The starting design is a 124-residue nanobody, modelled with all three CDR loops against a largely helical patch of its target, a phage gp6-like head-tail connector protein from Sporomusaceae.

Target: MAILTDQEAADLLNYESAEEMPGKVTSIFLPAVNEYLKSATGKDWGTTTETYTAIDPVAKMAAGILLARWFEGTEEVGKATGLGITGLIAQLGAKYQQELQA

Starting design: QVQLQESGGGLVQPGGSLRLSCAASGRPFVVLYTGWFRQAPGKGREFVASISILLSGKDYTDSVKGRFTISRDNAKNTMYLQMNNLKPEDTATYYCARSSMLTLSLGEEDVDHWGQGTQVTVSS

A model of the two together, with the target as the first chain:
């Protein structure tokens, strides 16, 4: 499953609907974002369970920033005076380690 | 190049309502937040409201909470500010704003693109 829905991606990338997005967003970029965050943190953030019934908002923000940067070919989206996207990914990794120890 | 155009401003009596719109034209750059700032004569621009594109989370300055509602049209690059129970202190030029910054609190310095502004006057 994808961390971002097709509609969420369309909203972010300024398309009126998911049908108007380039097919690469759905078929390549969204899956690649999921795999990137899974590799970086150890967890598939696009999966819900009985315990985690909604996609984590930090995972959505990180996924959105990655998608935007790859689609636009820029690093400007998600800049911050602090940690930025690196901090979001670190938070996700820490959350998963806490889950493993619970 | 993104052009942001506000509309819906005007003169209204205290207690009245207005709905501001902000439409983007051209090829909008991808952003994380869109929102509203306002500027009264002789003052700096102050934050009014914002909405996260991805999370749909909304934030408001304390003086407008419960009276103003920010929203987006999910089919268009159009943002709205519904302003109810307007007060004379809400008189200002209102600007729409878009930001690609990852921030806990949207400030004037974080804004990438400003609109030209629309005047709201609340007068008895």
């Amino acid at each position: 499953m994808a961390i971002l829905t097709d509609q969420e991606a369309a909203d972010l990338l300024n398309y009126e609907s998911a049908e108007e997005m380039p097919g690469k967003v759905t078929s390549i970029f969204l899956p690649a974002v999921n795999e990137y965050l899974k590799s970086a943190t150890g967890k598939d953030w696009g999966t819900t369970t009985e315990t985690y019934t909604a996609i984590d908002p930090v995972a959505k923000m990180a996924a959105g920033i990655l998608l935007a940067r790859w689609f636009e070919g820029t690093e400007e989206v998600g800049k911050a005076t602090g940690l930025g996207i690196t901090g979001l990914i670190a938070q996700l990794g820490a959350k998963y380690q806490q889950e493993l120890q619970a | 190049q993104v052009q942001l155009q506000e509309s819906g401003g005007g003169l209204v009596q205290p207690g009245g309502s207005l709905r501001l719109s902000c439409a983007a034209s051209g090829r909008p750059f991808v952003v994380l937040y869109t929102g509203w700032f306002r500027q009264a004569p002789g003052k700096g621009r102050e934050f009014v409201a914002s909405i996260s594109i991805l999370l749909s989370g909304k934030d408001y300055t304390d003086s407008v909470k419960g009276r103003f509602t920010i929203s987006r049209d999910n089919a268009k690059n159009t943002m709205y500010l519904q302003m109810n129970n307007l007060k004379p202190e809400d008189t200002a030029t209102y600007y729409c704003a878009r930001s690609s910054m990852l921030t806990l609190s949207l400030g004037e310095e974080d804004v990438d693109h400003w609109g030209q502004g629309t005047q709201v006057t609340v007068s008895s």

All structures and binding effects here come from computation rather than measurement. Residues are numbered sequentially along each chain, not by an antibody scheme.

In CDR1, V30 and L32 cover nonpolar target residues including L12, M61, I65 and V77. CDR2 lays I53, L54 and L55 alongside, while CDR3 pairs its backbone with the target's G78 and K79. Each step mutates the reference, the best design so far.

Step 1, M101->W with L102->H, appears strongly detrimental to predicted binding. In CDR3, M101 lies against the target's K79 and A80, and L102 against its M61, I65 and L88. Two rigid rings may fit poorly here, but the variant has no reliable pose to show it.

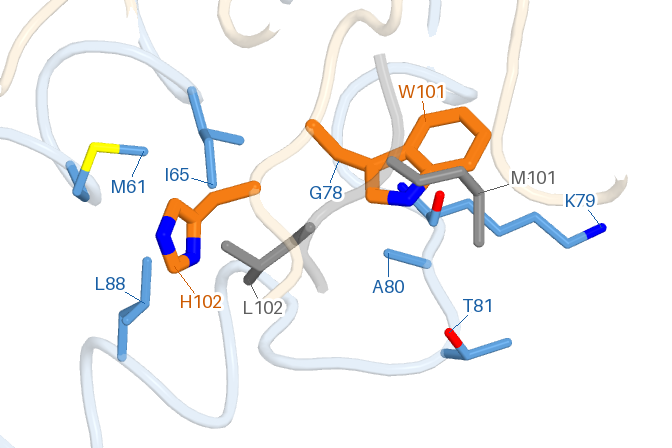
L102->H and M101->W near target M61, I65 and K79, with old side chains gray, new ones orange and target residues blue. In every panel, a dashed line is a polar contact in that particular model; the text goes by what most predictions agree on, which may be fewer bonds.

Step 2 combines P28->N, L32->I and L102->F, presumably leaving the binder far inferior to the reference. Both leucines normally share the target's M61 and I65. Their replacements are still greasy, yet no convincing complex emerges, so shape, or losing the rigid proline, may matter.

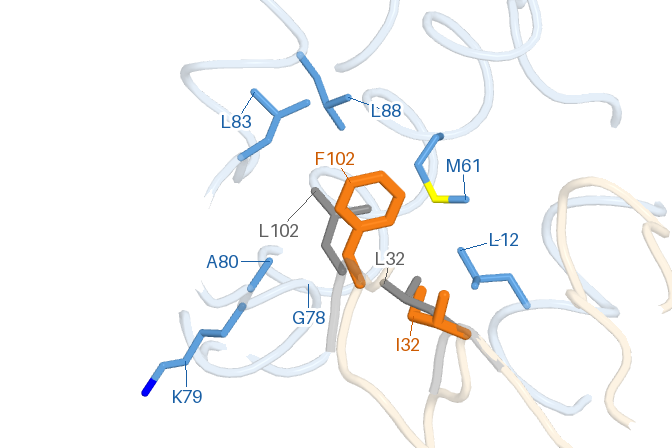
L102->F and L32->I near target L12, M61 and L88.

Step 3, with G26->Y, F29->S and L32->F, is predicted to be affinity-enhancing. Y26 reaches the target's Y15 and E16, where glycine had no lasting contact. F29 only grazed target N14, whereas S29 pairs backbones with target L13. F32 keeps target M61 and I65 and trades V77 for L12, G64, A68 and G78. Small glycine and alanine residues plausibly leave room for its ring, though the credit belongs to all three mutations together. This becomes the reference.

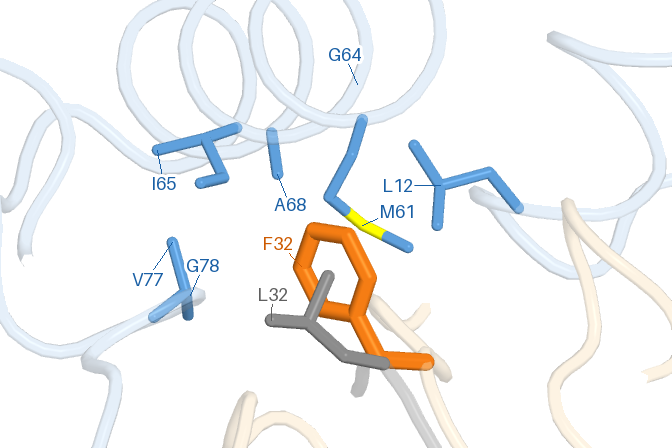
L32->F among target L12, M61, G64, I65 and A68.

Step 4, Y26->G, S29->G and V30->F, appears very damaging to modelled binding, and the pose becomes uncertain. Removing the tyrosine and introducing two glycines may loosen CDR1, while phenylalanine could crowd V30's spot against target A68, E72 and V77.

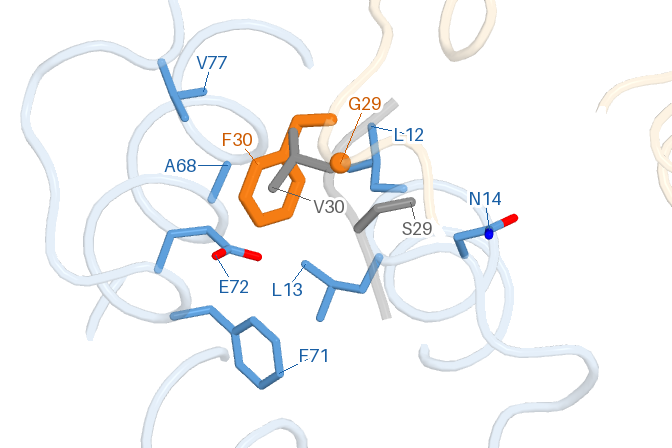
V30->F and S29->G near target L13, A68, E72 and V77.

Step 5, S29->G with L102->S, is expected to leave binding on par with the reference, which stays. G29 preserves the backbone bond to target L13, which needs no side chain. S102 keeps only target I65, giving up other packing and the bond to K79. Apparently a small polar residue is tolerable here.

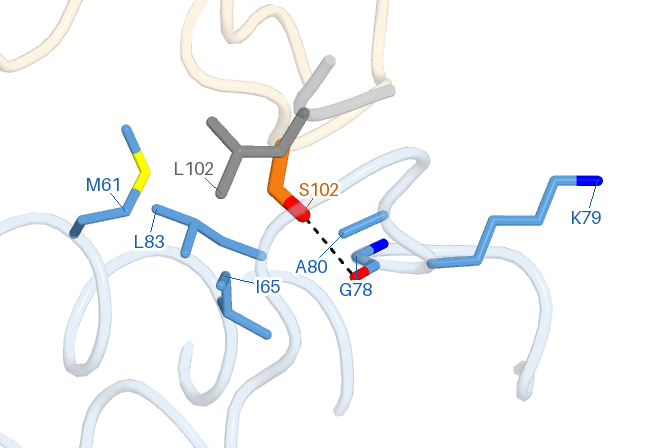
L102->S near target M61, I65 and K79.

Step 6, S29->Y, L54->I and R98->L, is predicted to lower affinity sharply. Leucine cannot reproduce R98's side-chain hydrogen bond to target N14, and the other mutations reshape residues touching target L13 and L12. Without a dependable pose, the cause stays open.

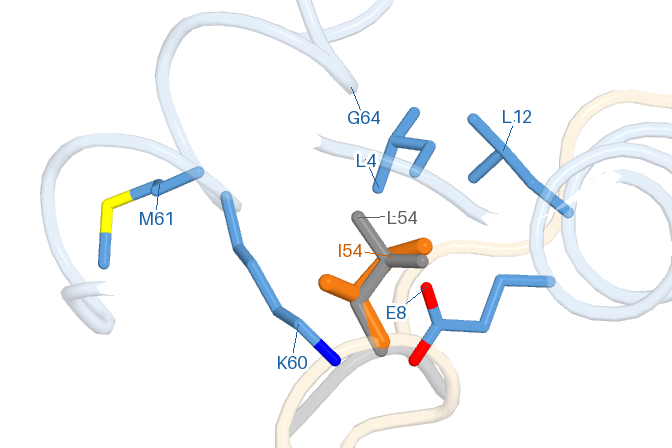
L54->I near target E8, L12 and M61.

Step 7, V30->S, V31->E and L102->D, appears highly detrimental in the prediction, with no settled pose. V30 packs against target A68 and V77, V31 pairs backbones with target L12, and L102 covers target M61 and I65. Bringing a hydroxyl and two negative charges to this greasy area probably costs too much lost hydration.

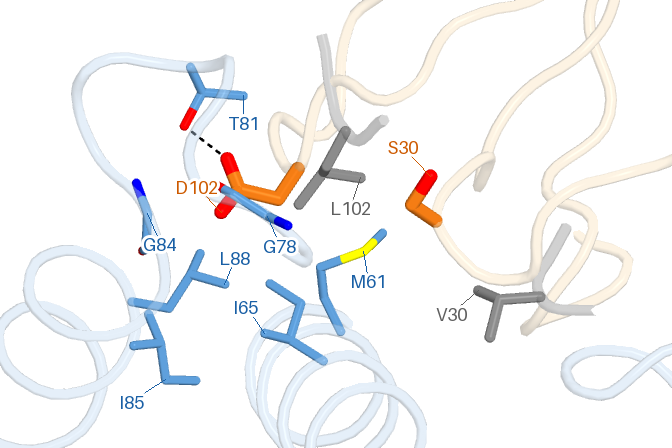
L102->D and V30->S, with target M61, I65 and G78.

Step 8, S29->V, F32->N and L55->V, presumably makes a much poorer binder than the reference. No trustworthy pose results. Asparagine seems too small and polar to replace F32's ring, and valine may fall short of L55's target partners, P57, K60 and M61.

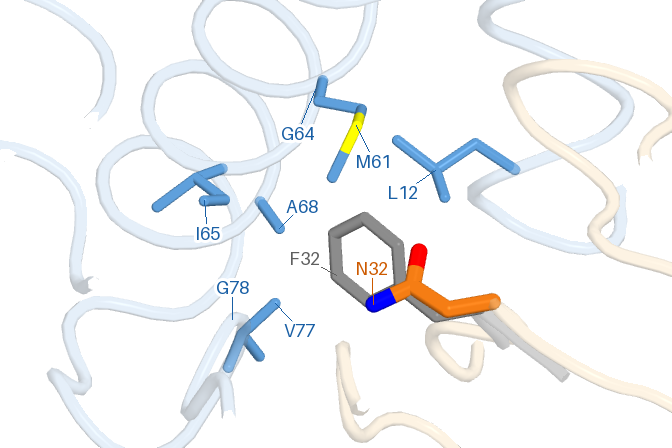
F32->N among target L12, M61, I65 and A68.

Step 9, F32->M with L102->D, is computed to be strongly affinity-lowering. Of their predecessors' target contacts, M32 retains only L12 and D102 only I65. The binder's S100 also loses its backbone bond to target G78. Both mutations strip packing from target M61, which may explain the drop.

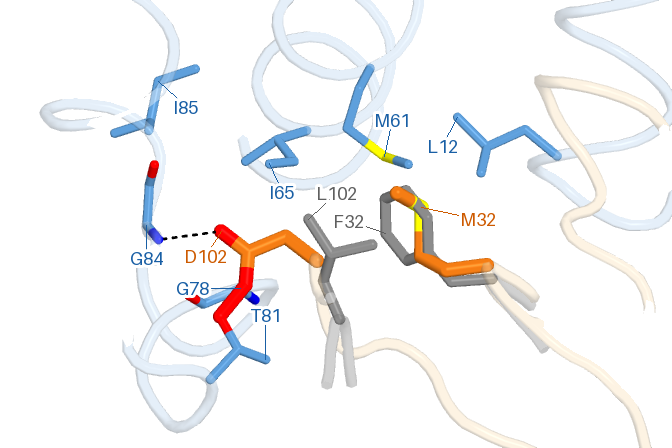
L102->D and F32->M near target L12, M61 and I65.

Step 10, F32->N with L104->N, appears very harmful to predicted binding and leaves the pose unresolved. L104 only brushes target T81, so losing the well-packed ring is the likelier cause.

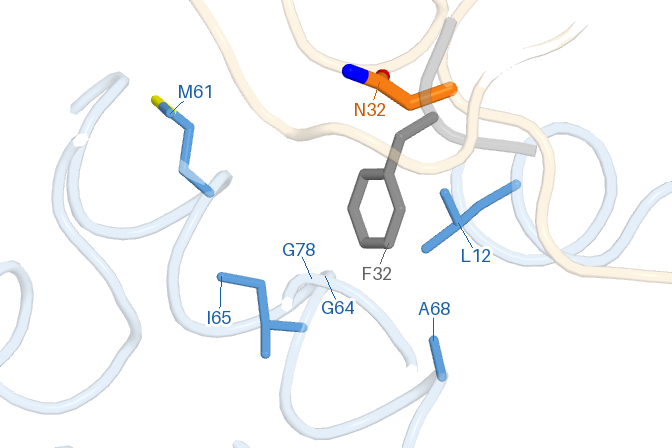
F32->N with target M61, G64, I65 and A68.

Step 11, P28->V, V31->L and I53->L, is expected to put the binder far below the reference. The original residues meet target Y15 and F71, L12, and D11, respectively. The mutations all stay nonpolar, so altered loop shape is a possibility, but there is no credible pose to check.

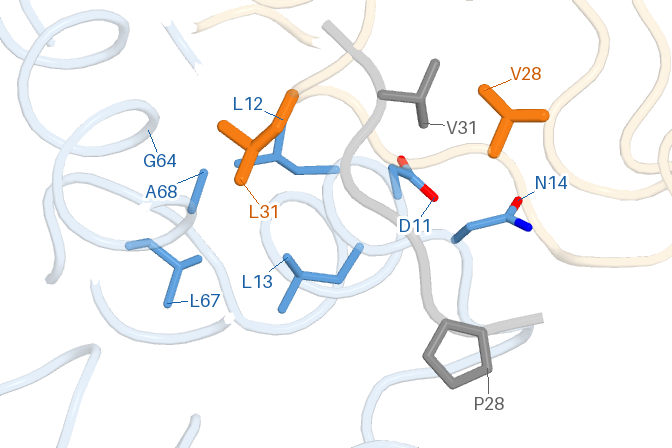
V31->L and P28->V, laid onto the earlier design's pose, near target L12, L13 and N14.

Step 12, R27->T, P28->A and L55->N, is predicted to reduce affinity greatly. T27 keeps the backbone bond to target N14, but A28 holds only Y15 and loses F71. N55 merely skims target M61, where leucine also covered P57 and K60. Lost nonpolar packing is a plausible cause.

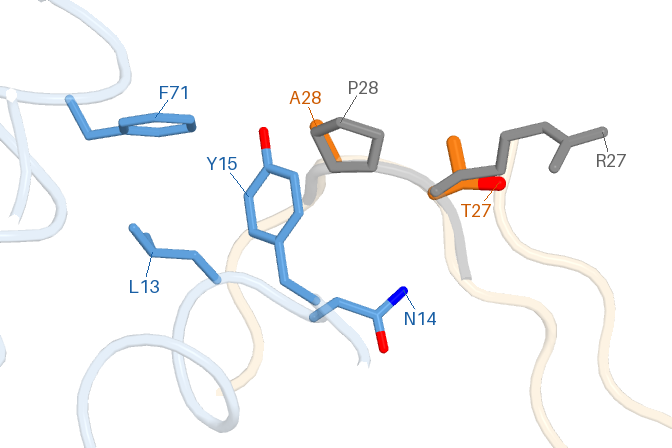
P28->A and R27->T near target N14, Y15 and F71.

Step 13, R98->Y with T103->S, appears strongly detrimental to modelled binding. Position 103 hardly meets target T81 either way. Y98 loses arginine's hydrogen bond to target N14, and CDR1's backbone bonds from R27 to target N14 and S29 to target L13 vanish too. R98 may help hold that network together.

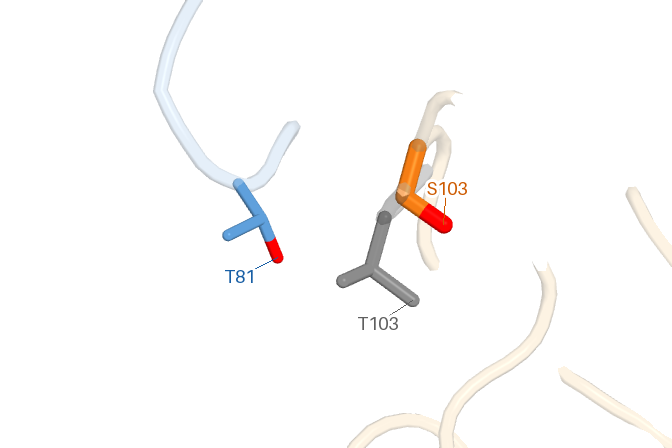
T103->S beside target T81.

Step 14, Y26->R, L55->T and L102->F, presumably leaves binding far weaker than the reference's. R26 keeps target Y15 and E16 and adds a hydrogen bond, while F102 gains target L88 and a backbone bond to T81. T55, however, loses target P57 and K60. That loss may contribute, but the contacts do not explain so large a drop.

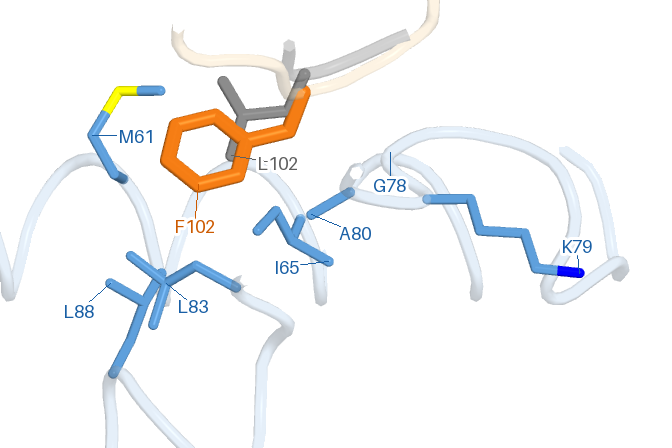
L102->F near target M61, I65, K79 and L88.

Step 15, S52->N with L102->V, is predicted to be affinity-enhancing. Position 52 only grazes target M61 before and after. V102 retains leucine's packing on target M61, I65, G78 and A80 and its backbone bond to K79, while the binder's L54 gains target E8 and M61. Compact valine may let the loops settle better, though neither mutation is tested alone. The pair joins the reference.

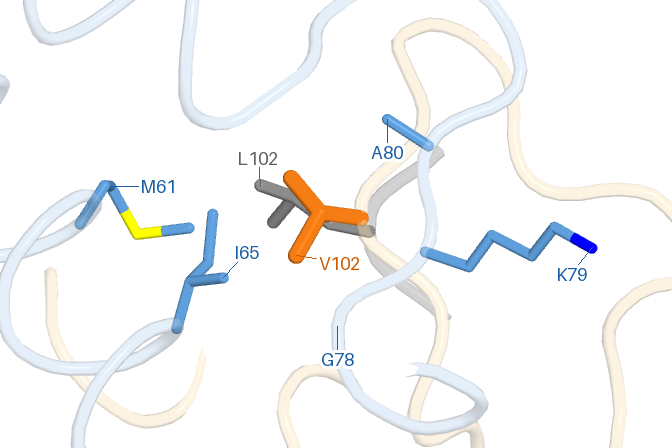
L102->V among target M61, I65, G78, K79 and A80.

Step 16, Y26->G, S29->G and F32->L, appears to weaken predicted binding severely. G26 lets go of target Y15 and E16, G29 bonds to target N14 instead of L13, and L32 touches only target I65 and V77. Since G29 was tolerated in step 5, the missing aromatic rings are the stronger suspects.

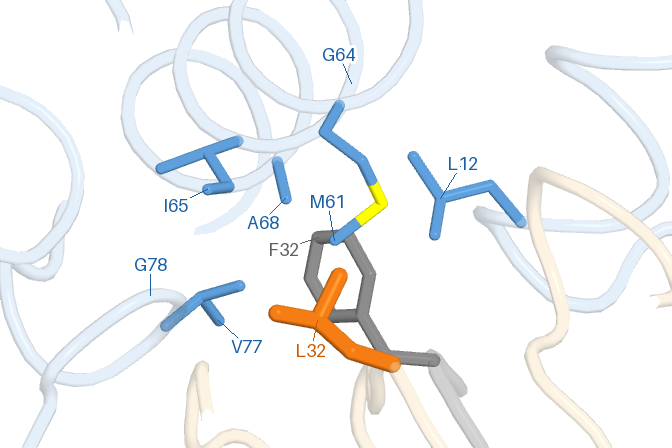
F32->L among target L12, M61, I65 and V77.

Step 17, P28->R, V30->Y and T103->G, is expected to make the binder far inferior to the reference. R28 loses proline's packing on target Y15, and G103 loses the hydrogen bond to target T81 that threonine now makes. Y30 adds target L13 to valine's contacts, but the binder's S25 and S29 lose backbone bonds, suggesting a disturbed CDR1.

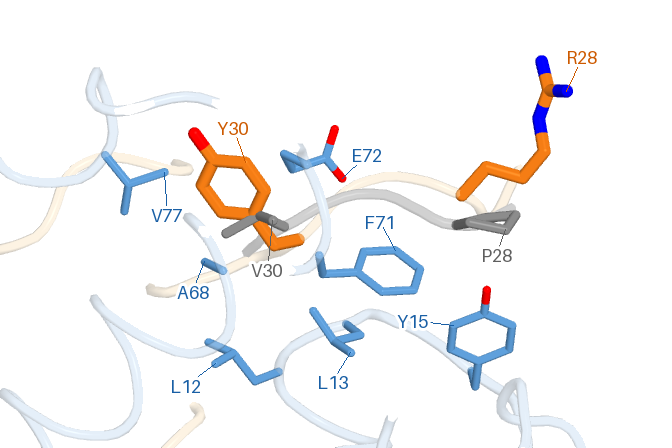
V30->Y and P28->R near target L13, Y15, A68 and E72.

Step 18, P28->R, V31->I and I53->V, is computed to be affinity-lowering, though less drastically. R28 keeps target Y15 and pairs backbones with N14, while I31 and V53 preserve their contacts with target L12 and D11. However, the binder's Y26 comes off target Y15 and E16, perhaps because proline no longer braces the loop.

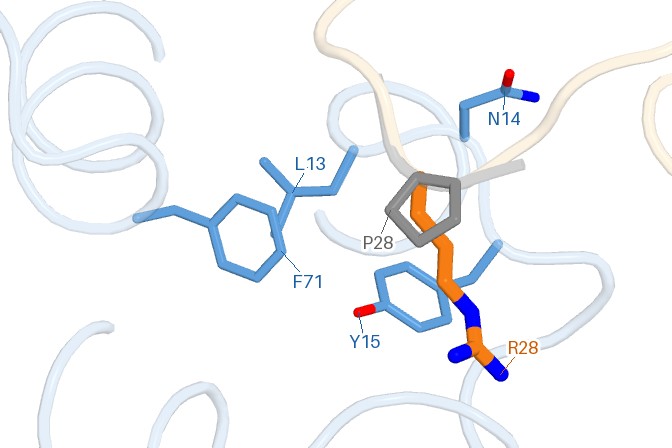
P28->R near target L13, N14, Y15 and F71.

Step 19, V31->M with F32->N, appears strongly detrimental to predicted binding. M31 keeps the backbone bond to target L12, but N32 packs on that leucine alone. The pose shifts and the binder's Y26 loses its contacts, consistent with F32 acting as an anchor.

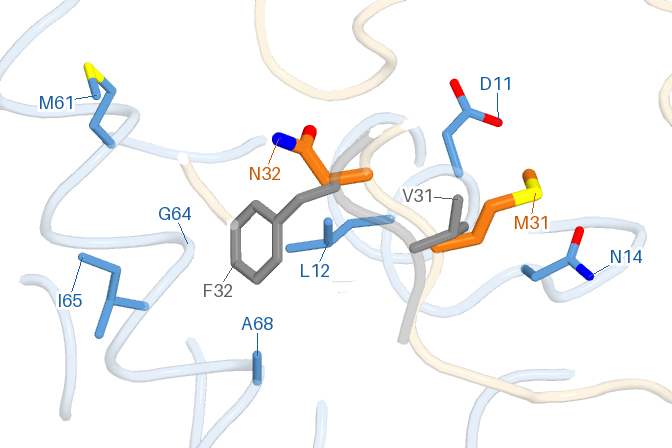
F32->N and V31->M near target L12, M61, I65 and A68.

The overall best design comes from step 15 and carries G26->Y, F29->S, L32->F, S52->N and L102->V. It has a confidently modelled interface and is predicted to bind far better than the start.

Final design: QVQLQESGGGLVQPGGSLRLSCAASYRPSVVFYTGWFRQAPGKGREFVASINILLSGKDYTDSVKGRFTISRDNAKNTMYLQMNNLKPEDTATYYCARSSMVTLSLGEEDVDHWGQGTQVTVSS

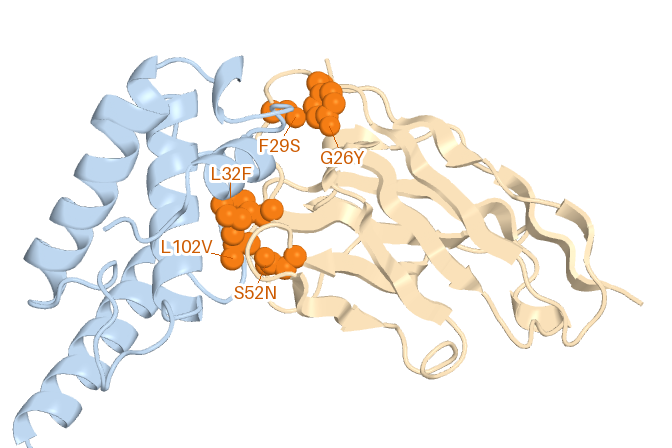
The final complex, with the target pale blue, the binder pale orange and side chains that differ from the start as orange spheres.

The predictions favor a binder that covers the target's nonpolar patch around L12, M61, G64, I65 and A68 with phenylalanine at 32, flanked by compact valines at 30 and 102 and leucines at 54 and 55. At the edge, they favor tyrosine at 26 and proline at 28 against target Y15, and arginine at 98 to hydrogen-bond with target N14. Position 29 does well with a small residue, contributing through its backbone, and CDR3 should keep its backbone pairing with target G78 and K79.

Because mutations came in groups, these preferences are inferences. The predictions argue against replacing F32, P28 or R98, shortening L55, putting a ring at 30, or placing a ring or negative charge at 102, although serine there is tolerated.